The starting design is a 64-residue helical minibinder that rests its first and third helices against a mostly helical patch on its target, a histidine kinase/HSP90-like ATPase domain-containing protein from Pseudomonadota.

Target sequence: MRQELELVRAYLELMHMRMPDRLQFDLQADEAALALRCPPMTLLSLVENAVRHGIDPSEEGGRIDVHVRVQDGRCRAEVSDTGVGLQRAGDGPGTGLATLRERLQLVFGGDAKLNLAVLVPHGVRAELDFPAQASPA

Starting design: PPRFKSKEEQDRYFEKLIDLLKAGKAGSPEFEEVLDILPRKGSPEYRRTSRRIKAFVKKLKAQQ

A model of the two together, with the target as the first chain:
């Protein structure tokens, strides 16, 4: 998880540098999450989808919040954007979700959940919930 | 010092950096070379953010 969060930080800093007036972000993670097992590119895939499908199409831009919490032996990672929201399945993050779900299946054996919700008045929240397992030493 | 000729030229450097991140090449010499172009040809303000990004990607450099 630590490496994944550093990758997400680097990505969001690059996107903010590219569009400083159109992208704001915040990244919050429980200290307990940092040592947890997380497949590579898991959070980055969700964040890139928020930028490319939520923020980039929005003339006004928006905000991305990344929030990682550990509770009751579970890790919950949320990526929320205030962008344009979910569009047609052919235009949305759905084309990459099958690959991510397959990776989660390989690592967690079906004990991971990925859910998307459309936000009011607009935007998307991607929520990932998986077992809190320590990374191998 | 030559500036970027257009926003599209500058955006190509950002896309290159993203591609390198996704290829597991964050913190590589290639990544750092491209990242250093932004404060030179773009805005001096990028220097501070470029230093932050270098710090983040240092931790990703293992095993590459």
């Amino acid at each position: 998880m630590r490496q994944e969060l550093e990758l997400v930080r680097a990505y969001l800093e690059l996107m903010h540098m590219r569009m400083p007036d159109r992208l704001q972000f915040d990244l919050q993670a429980d200290e307990a999450a940092l040592a947890l097992r997380c497949p590579p590119m898991t959070l980055l895939s969700l964040v890139e989808n928020a930028v490319r499908h939520g923020i980039d199409p929005s003339e006004e831009g928006g905000r991305i919040d990344v929030h990682v919490r550990v509770q009751d032996g579970r890790c919950r990672a949320e990526v929320s954007d205030t962008g344009v929201g979910l569009q047609r399945a052919g235009d949305g993050p759905g084309t990459g979700l099958a690959t991510l779900r397959e990776r989660l299946q390989l690592v967690f054996g079906g004990d991971a959940k990925l859910n998307l919700a459309v936000l009011v008045p607009h935007g998307v929240r991607a929520e990932l919930d998986f077992p809190a397992q320590a990374s191998p030493a | 010092p030559p500036r970027f000729k257009s926003k599209e030229e500058q955006d190509r450097y950002f896309e290159k950096l993203i591609d390198l991140l996704k290829a597991g090449k964050a913190g590589s010499p290639e990544f750092e070379e491209v990242l250093d172009i932004l404060p030179r040809k773009g805005s001096p303000e990028y220097r501070r953010t470029s230093r932050r990004i270098k710090a983040f990607v240092k931790k990703l450099k293992a095993q590459q």

All structures and binding effects described here are computed, not measured.

On binder helix 1, F14, L17, I18 and L21 cover a largely nonpolar surface around target Y11, L14, M15 and M17, flanked by salt bridges from binder E15 and K22. Helix 2 places L38 against target M17, and helix 3 follows the target's first helix from M17 back to Q3. Each variant is made from the working design, the best so far, and is compared with it.

The first variant is E15G+L21F+Y46F. Binder E15 forms salt bridges with target R18 and R52, L21 nestles among target L7, A10, Y11 and L14, and Y46 leans on target M17. Taken together, the substitutions are a large predicted loss for binding. No reliable bound arrangement emerges, so any cause is inferred: glycine removes a charge and tends to loosen a helix, while phenylalanine may crowd the leucine's site.

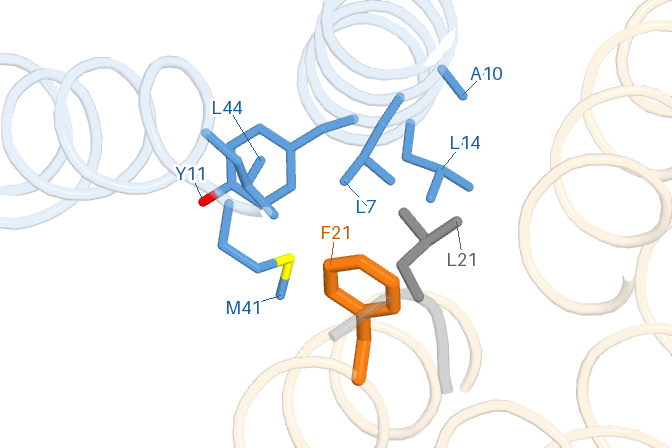
L21F beside target L7, A10, Y11 and L14, with the old side chain in gray, the new one in orange and target residues in blue. These views use one predicted model apiece and draw its polar contacts as dashes; the text follows the consensus of the predictions, so the two can differ.

I18E+K22Y alters an isoleucine lying against target Y11 and M15 and a lysine paired with target E48. The variant's predicted affinity for the target decreases sharply, and the binder cannot be placed with confidence. Putting a carboxylate on a nonpolar surface is probably costly, and tyrosine cannot replace the lysine's charge.

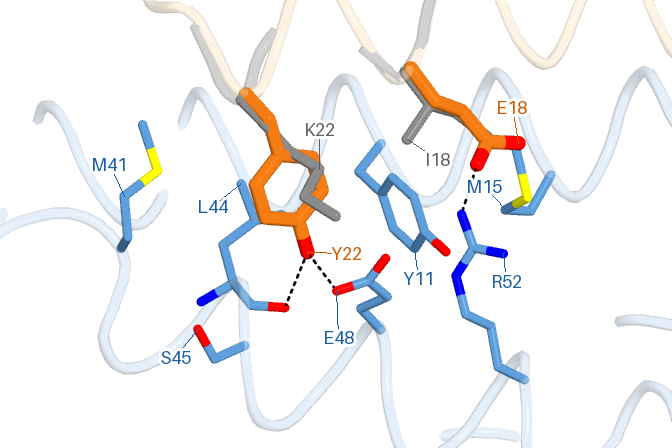
I18E and K22Y near target Y11, M15 and E48.

E15R+K59Y replaces the glutamate that bridges target R18 and R52, along with a lysine that only grazes target E6. In this variant, modelled recognition of the target is much poorer. The binder sits differently, with Y59 against target Q3 and R15 close to the like charge of target R52. Repulsion in place of attraction is a plausible cause.

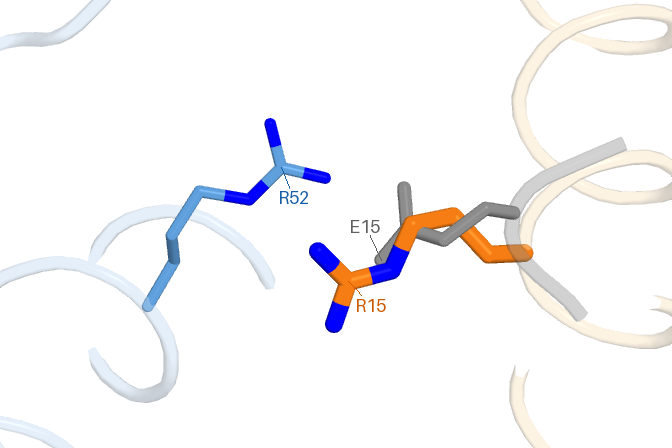
E15R near target R52, with the old binder laid onto the new pose.

In Q10K+T49H+F56Y, the original Q10 has no lasting partner, T49 touches target M17, and F56 lies on target R9 and E13. The combination is a predicted gain for binding and becomes the working design.

Binder K10 now hydrogen-bonds to the backbone of target R18. H49 hydrogen-bonds to target E13 while touching target H16 and M17, and Y56 lies over target E6, R9 and A10. Unchanged binder residues join in: D11 forms a salt bridge with target R18, and Y46 and Q63 hydrogen-bond to the backbone of target M17 and Q3, respectively. Lysine and histidine reach farther than the residues they replace, which may help secure the rim of the nonpolar patch, but no single substitution can be credited.

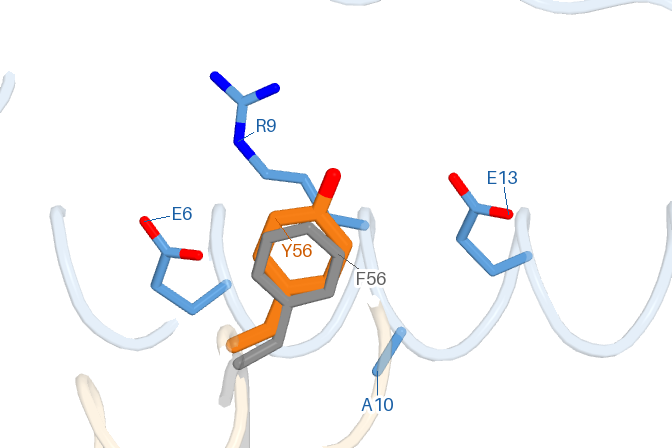
F56Y alongside target E6, R9, A10 and E13.

K10I+F14Y+L21V changes the lysine bonded to the backbone of target R18, the ring covering target L14, M17 and R18, and the leucine against target A10, Y11 and L14. The variant's computed affinity falls steeply. Binder Y14 keeps the ring's partners, but I10 finds no steady contact and V21 only brushes target L7. Binder L38 also leaves target M17, and the hydrogen bonds from Y46 and Q63 disappear. Valine is probably too short here, and isoleucine has no side-chain hydrogen-bond donor.

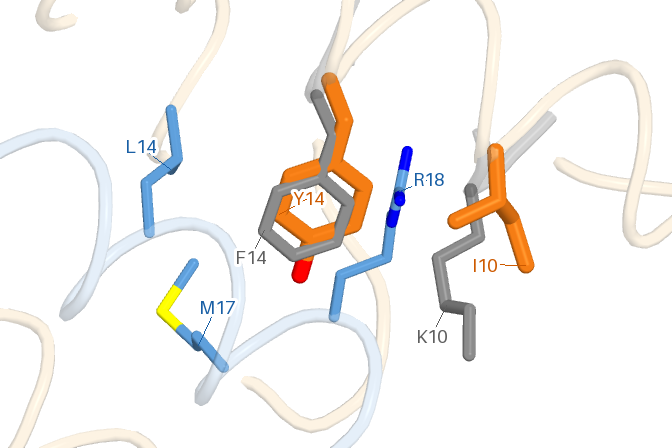
F14Y and K10I with target L14, M17 and R18.

L17Y+Q63W replaces a leucine resting on target L14 and a glutamine that touches target R2 and Q3, bonding to the latter's backbone. Predicted recognition of the target is far poorer, with no trustworthy complex to inspect. Both new rings may be too bulky for these sites.

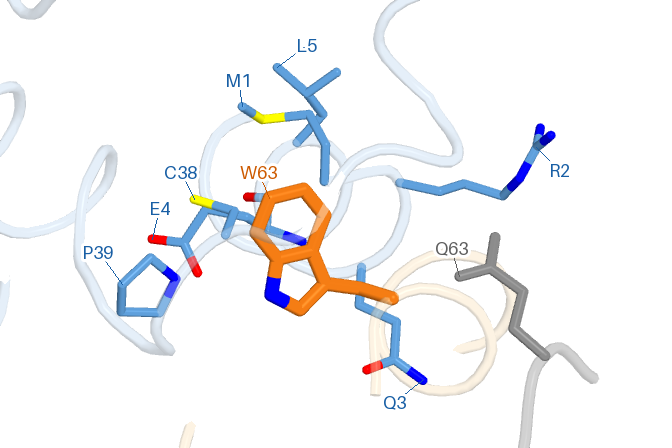
Q63W near target R2 and Q3, with the variant laid onto the earlier design's pose.

In D11Q+F14N+I53W, the outgoing D11 pairs with target R18, F14 covers target L14, M17 and R18, and I53 meets target E13 and L14. The set amounts to a heavy loss in predicted binding, and the binder's position is uncertain. Asparagine probably leaves nonpolar surface uncovered, tryptophan may overfill the isoleucine's space, and glutamine lacks the charge for a salt bridge.

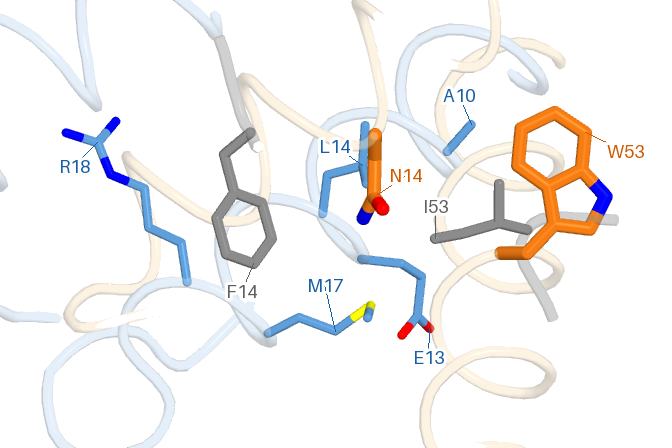
I53W and F14N near target E13, L14, M17 and R18, superimposed on the earlier design's pose.

L17N+Y46A+Q63K changes the leucine on target L14 and the two residues that hydrogen-bond to the backbone of target M17 and Q3. The variant's expected affinity decreases greatly, and no dependable pose is found. Loss of packing at binder positions 17 and 46 is a likely contributor, and the lysine may be unwelcome near target R2.

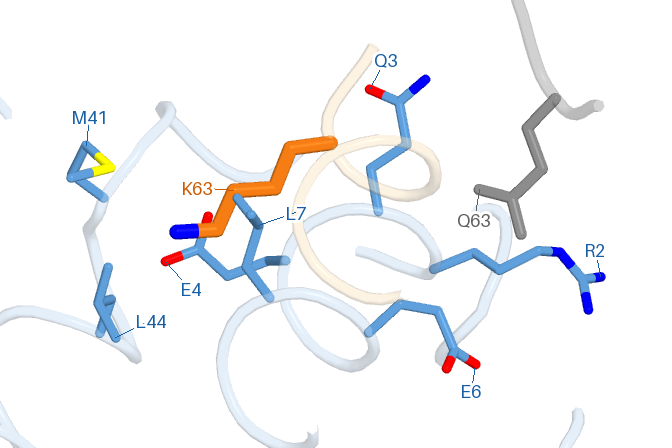
Q63K near target R2, Q3 and E6, superimposed on the earlier design's pose.

F14V+I53V+Y56F involves the ring over target L14, M17 and R18, the isoleucine on target E13 and L14, and the tyrosine along target E6, R9 and A10. In this variant, modelled recognition is poorer. Binder V53 keeps both partners, but V14 misses target M17 and F56 no longer touches target E6. Binder D11 also loses its salt bridge, and L21 lifts off target L14. The smaller side chains seem to preserve the nonpolar character while filling the interface less completely.

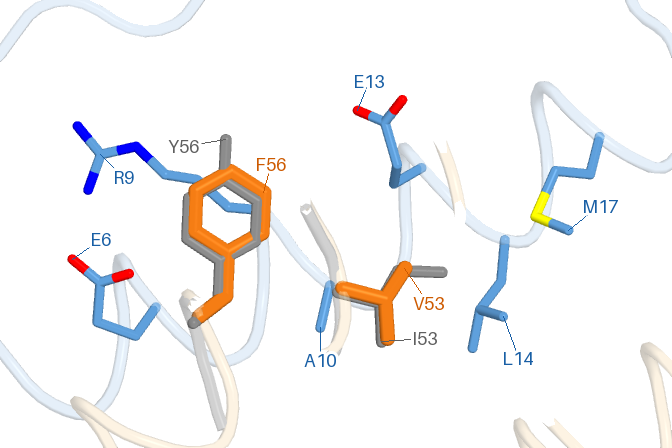
I53V and Y56F facing target E6, R9, A10, E13 and L14.

In E32D+H49L+Y56F, the original E32 makes no steady target contact, H49 bonds to target E13 and touches target H16 and M17, and Y56 lies along target E6, R9 and A10. The result is a large predicted loss for binding, without a credible docked structure. Leucine cannot make the histidine's hydrogen bond, which may matter, though aspartate could also weaken helix 2. Y56F has now appeared in two poorer variants, but never alone.

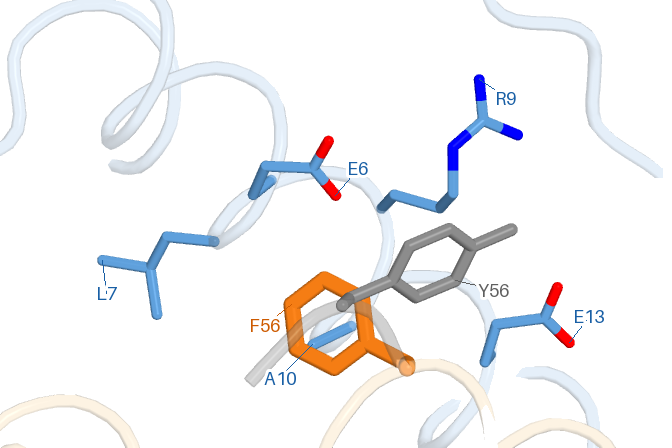
Y56F beside target E6, R9 and A10.

F14R+L38V+Y56E replaces two residues that share target M17, plus the tyrosine over target E6, R9 and A10. The variant's predicted affinity drops sharply, and no bound position is well supported. Charges probably stand in badly for the two rings, especially as the arginine would lie near target R18 and the glutamate near target E6.

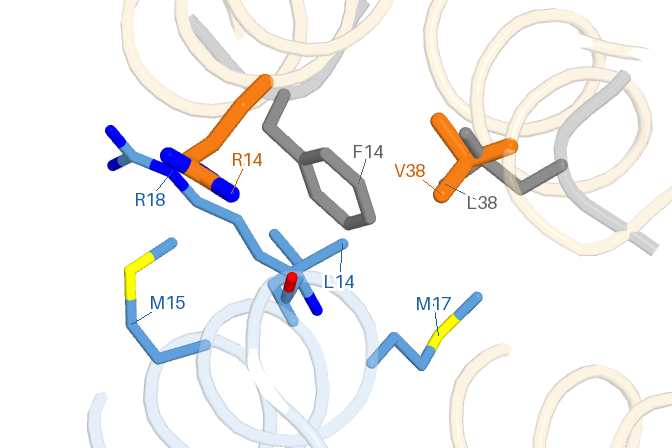
F14R and L38V near target L14, M17 and R18, superimposed on the earlier design's pose.

L21I+R52F changes the leucine against target A10, Y11 and L14, and the binder arginine that forms a salt bridge with target E13. Computed recognition of the target is much poorer, and the complex is too uncertain to show contacts. Phenylalanine cannot pair with the glutamate, and isoleucine, which branches nearer the backbone, may fit less well than leucine.

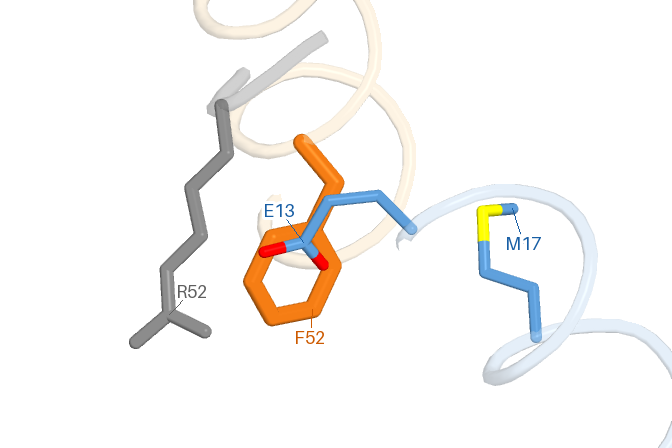
Binder R52F near target E13 and M17, superimposed on the earlier design's pose.

K59R+L60Y alters a lysine now resting on target E6 and a leucine touching target Q3, E6 and L7. The pair is a predicted gain for binding and is carried into the working design.

Binder R59 adds a salt bridge to target E6, while Y60 lies against target Q3 and L7. Arginine's broad charged group probably engages the glutamate more readily, and tyrosine may suit this partly polar edge, although their effects cannot be separated. The gain comes even though binder L21 parts from target A10, H49 parts from target H16, and Q63 loses its hydrogen bond.

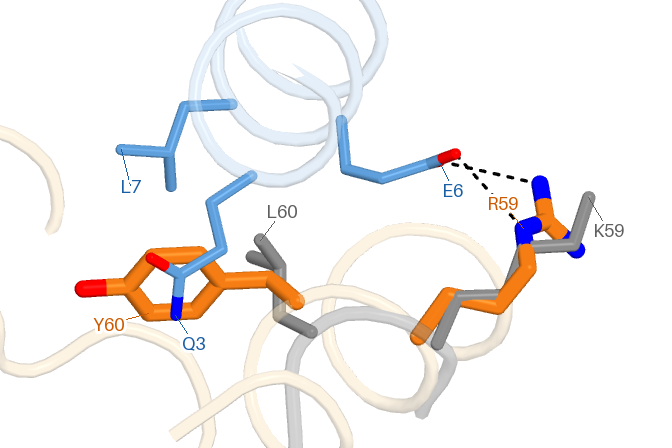
K59R and L60Y with target Q3, E6 and L7.

In F14V+E15D+L21I, the outgoing F14 covers target L14, M17 and R18, E15 pairs with target R18, and L21 touches target Y11. The variant's modelled affinity decreases. Binder D15 keeps the salt bridge, but V14 again misses target M17, I21 shifts to target A10, and Y46 loses its hydrogen bond. New contacts from binder K10, D11 and I18 apparently do not make up for the reduced coverage of the methionine and the shift at position 21.

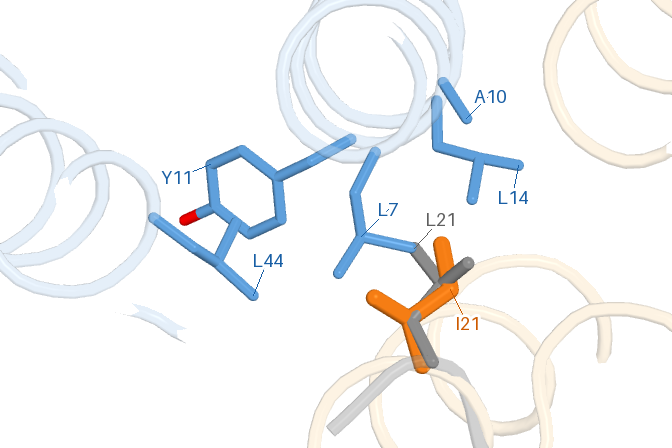
L21I among target L7, A10, Y11 and L14.

L21I+Y46Q replaces the leucine on target Y11 and the tyrosine that both rests on target M17 and bonds to its backbone. In this variant, predicted recognition is far poorer. Binder I21 meets target L7 instead, and Q46 scarcely reaches target M17, although K10 gains contact with target R18. Glutamine probably lacks the reach and flat surface of tyrosine, but L21I may share the blame.

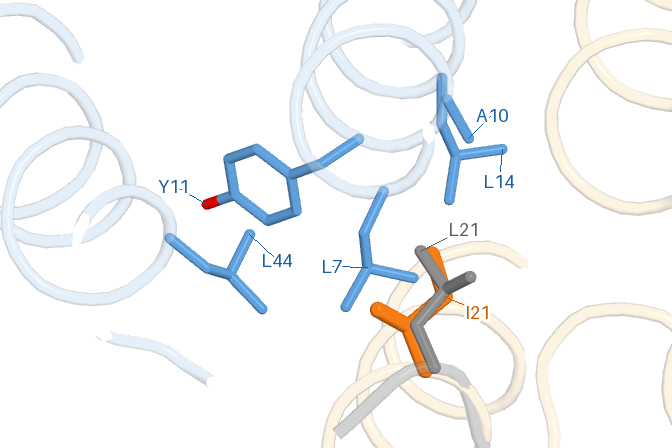
L21I with target L7, A10, Y11, L14 and L44.

In D11Y+R59N+Q63I, the original D11 now only skims target R18, R59 pairs with target E6, and Q63 touches target R2 and Q3. Together these are a predicted loss for binding. Binder Y11 rests on target R18 and I63 keeps the glutamine's partners, while N59 touches target E6 without a salt bridge. That missing charge pair is the most evident explanation.

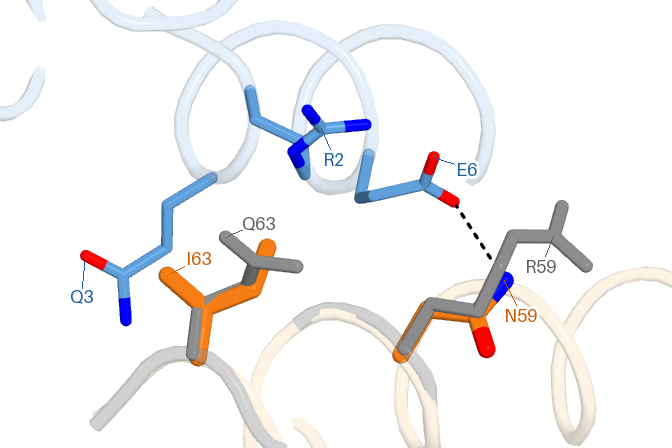
Q63I and R59N beside target R2, Q3 and E6.

The best design overall is therefore Q10K+T49H+F56Y+K59R+L60Y. It is predicted to bind far better than the starting design, and its interface is modelled with confidence.

Final design: PPRFKSKEEKDRYFEKLIDLLKAGKAGSPEFEEVLDILPRKGSPEYRRHSRRIKAYVKRYKAQQ

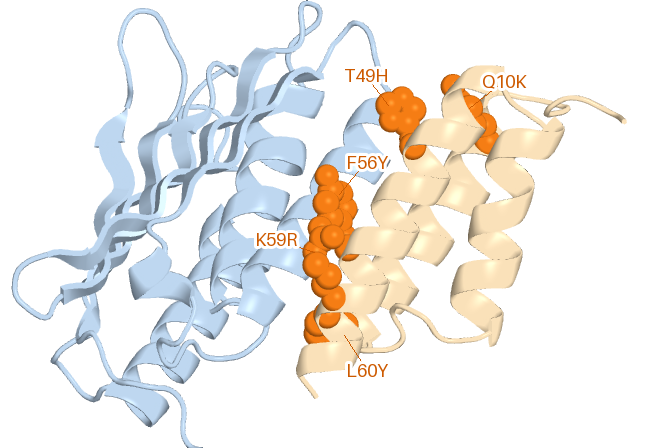
The final complex, with the target in pale blue, the binder in pale orange and side chains that differ from the start as orange spheres.

For this target, the predictions favor a closely fitted nonpolar center. Binder F14, L17, I18, L21, L38 and I53 cover target A10, Y11, L14, M15 and M17, with an aromatic ring preferred at position 14 and leucine at 21. Beside them, binder Y46 and H49 combine packing with hydrogen bonds to the target M17 backbone and to target E13, while tyrosines at 56 and 60 cover the partly polar stretch from target Q3 to A10.

Around this center, the predictions favor complementary charges: an acid at binder position 15 for target R18, lysine at 22 for target E48, and arginines at 52 and 59 for target E13 and E6. They disfavor shrinking the central side chains, making them polar or much bulkier, and removing or reversing the surrounding charges. Because every variant combines substitutions, each preference at a single position remains an inference.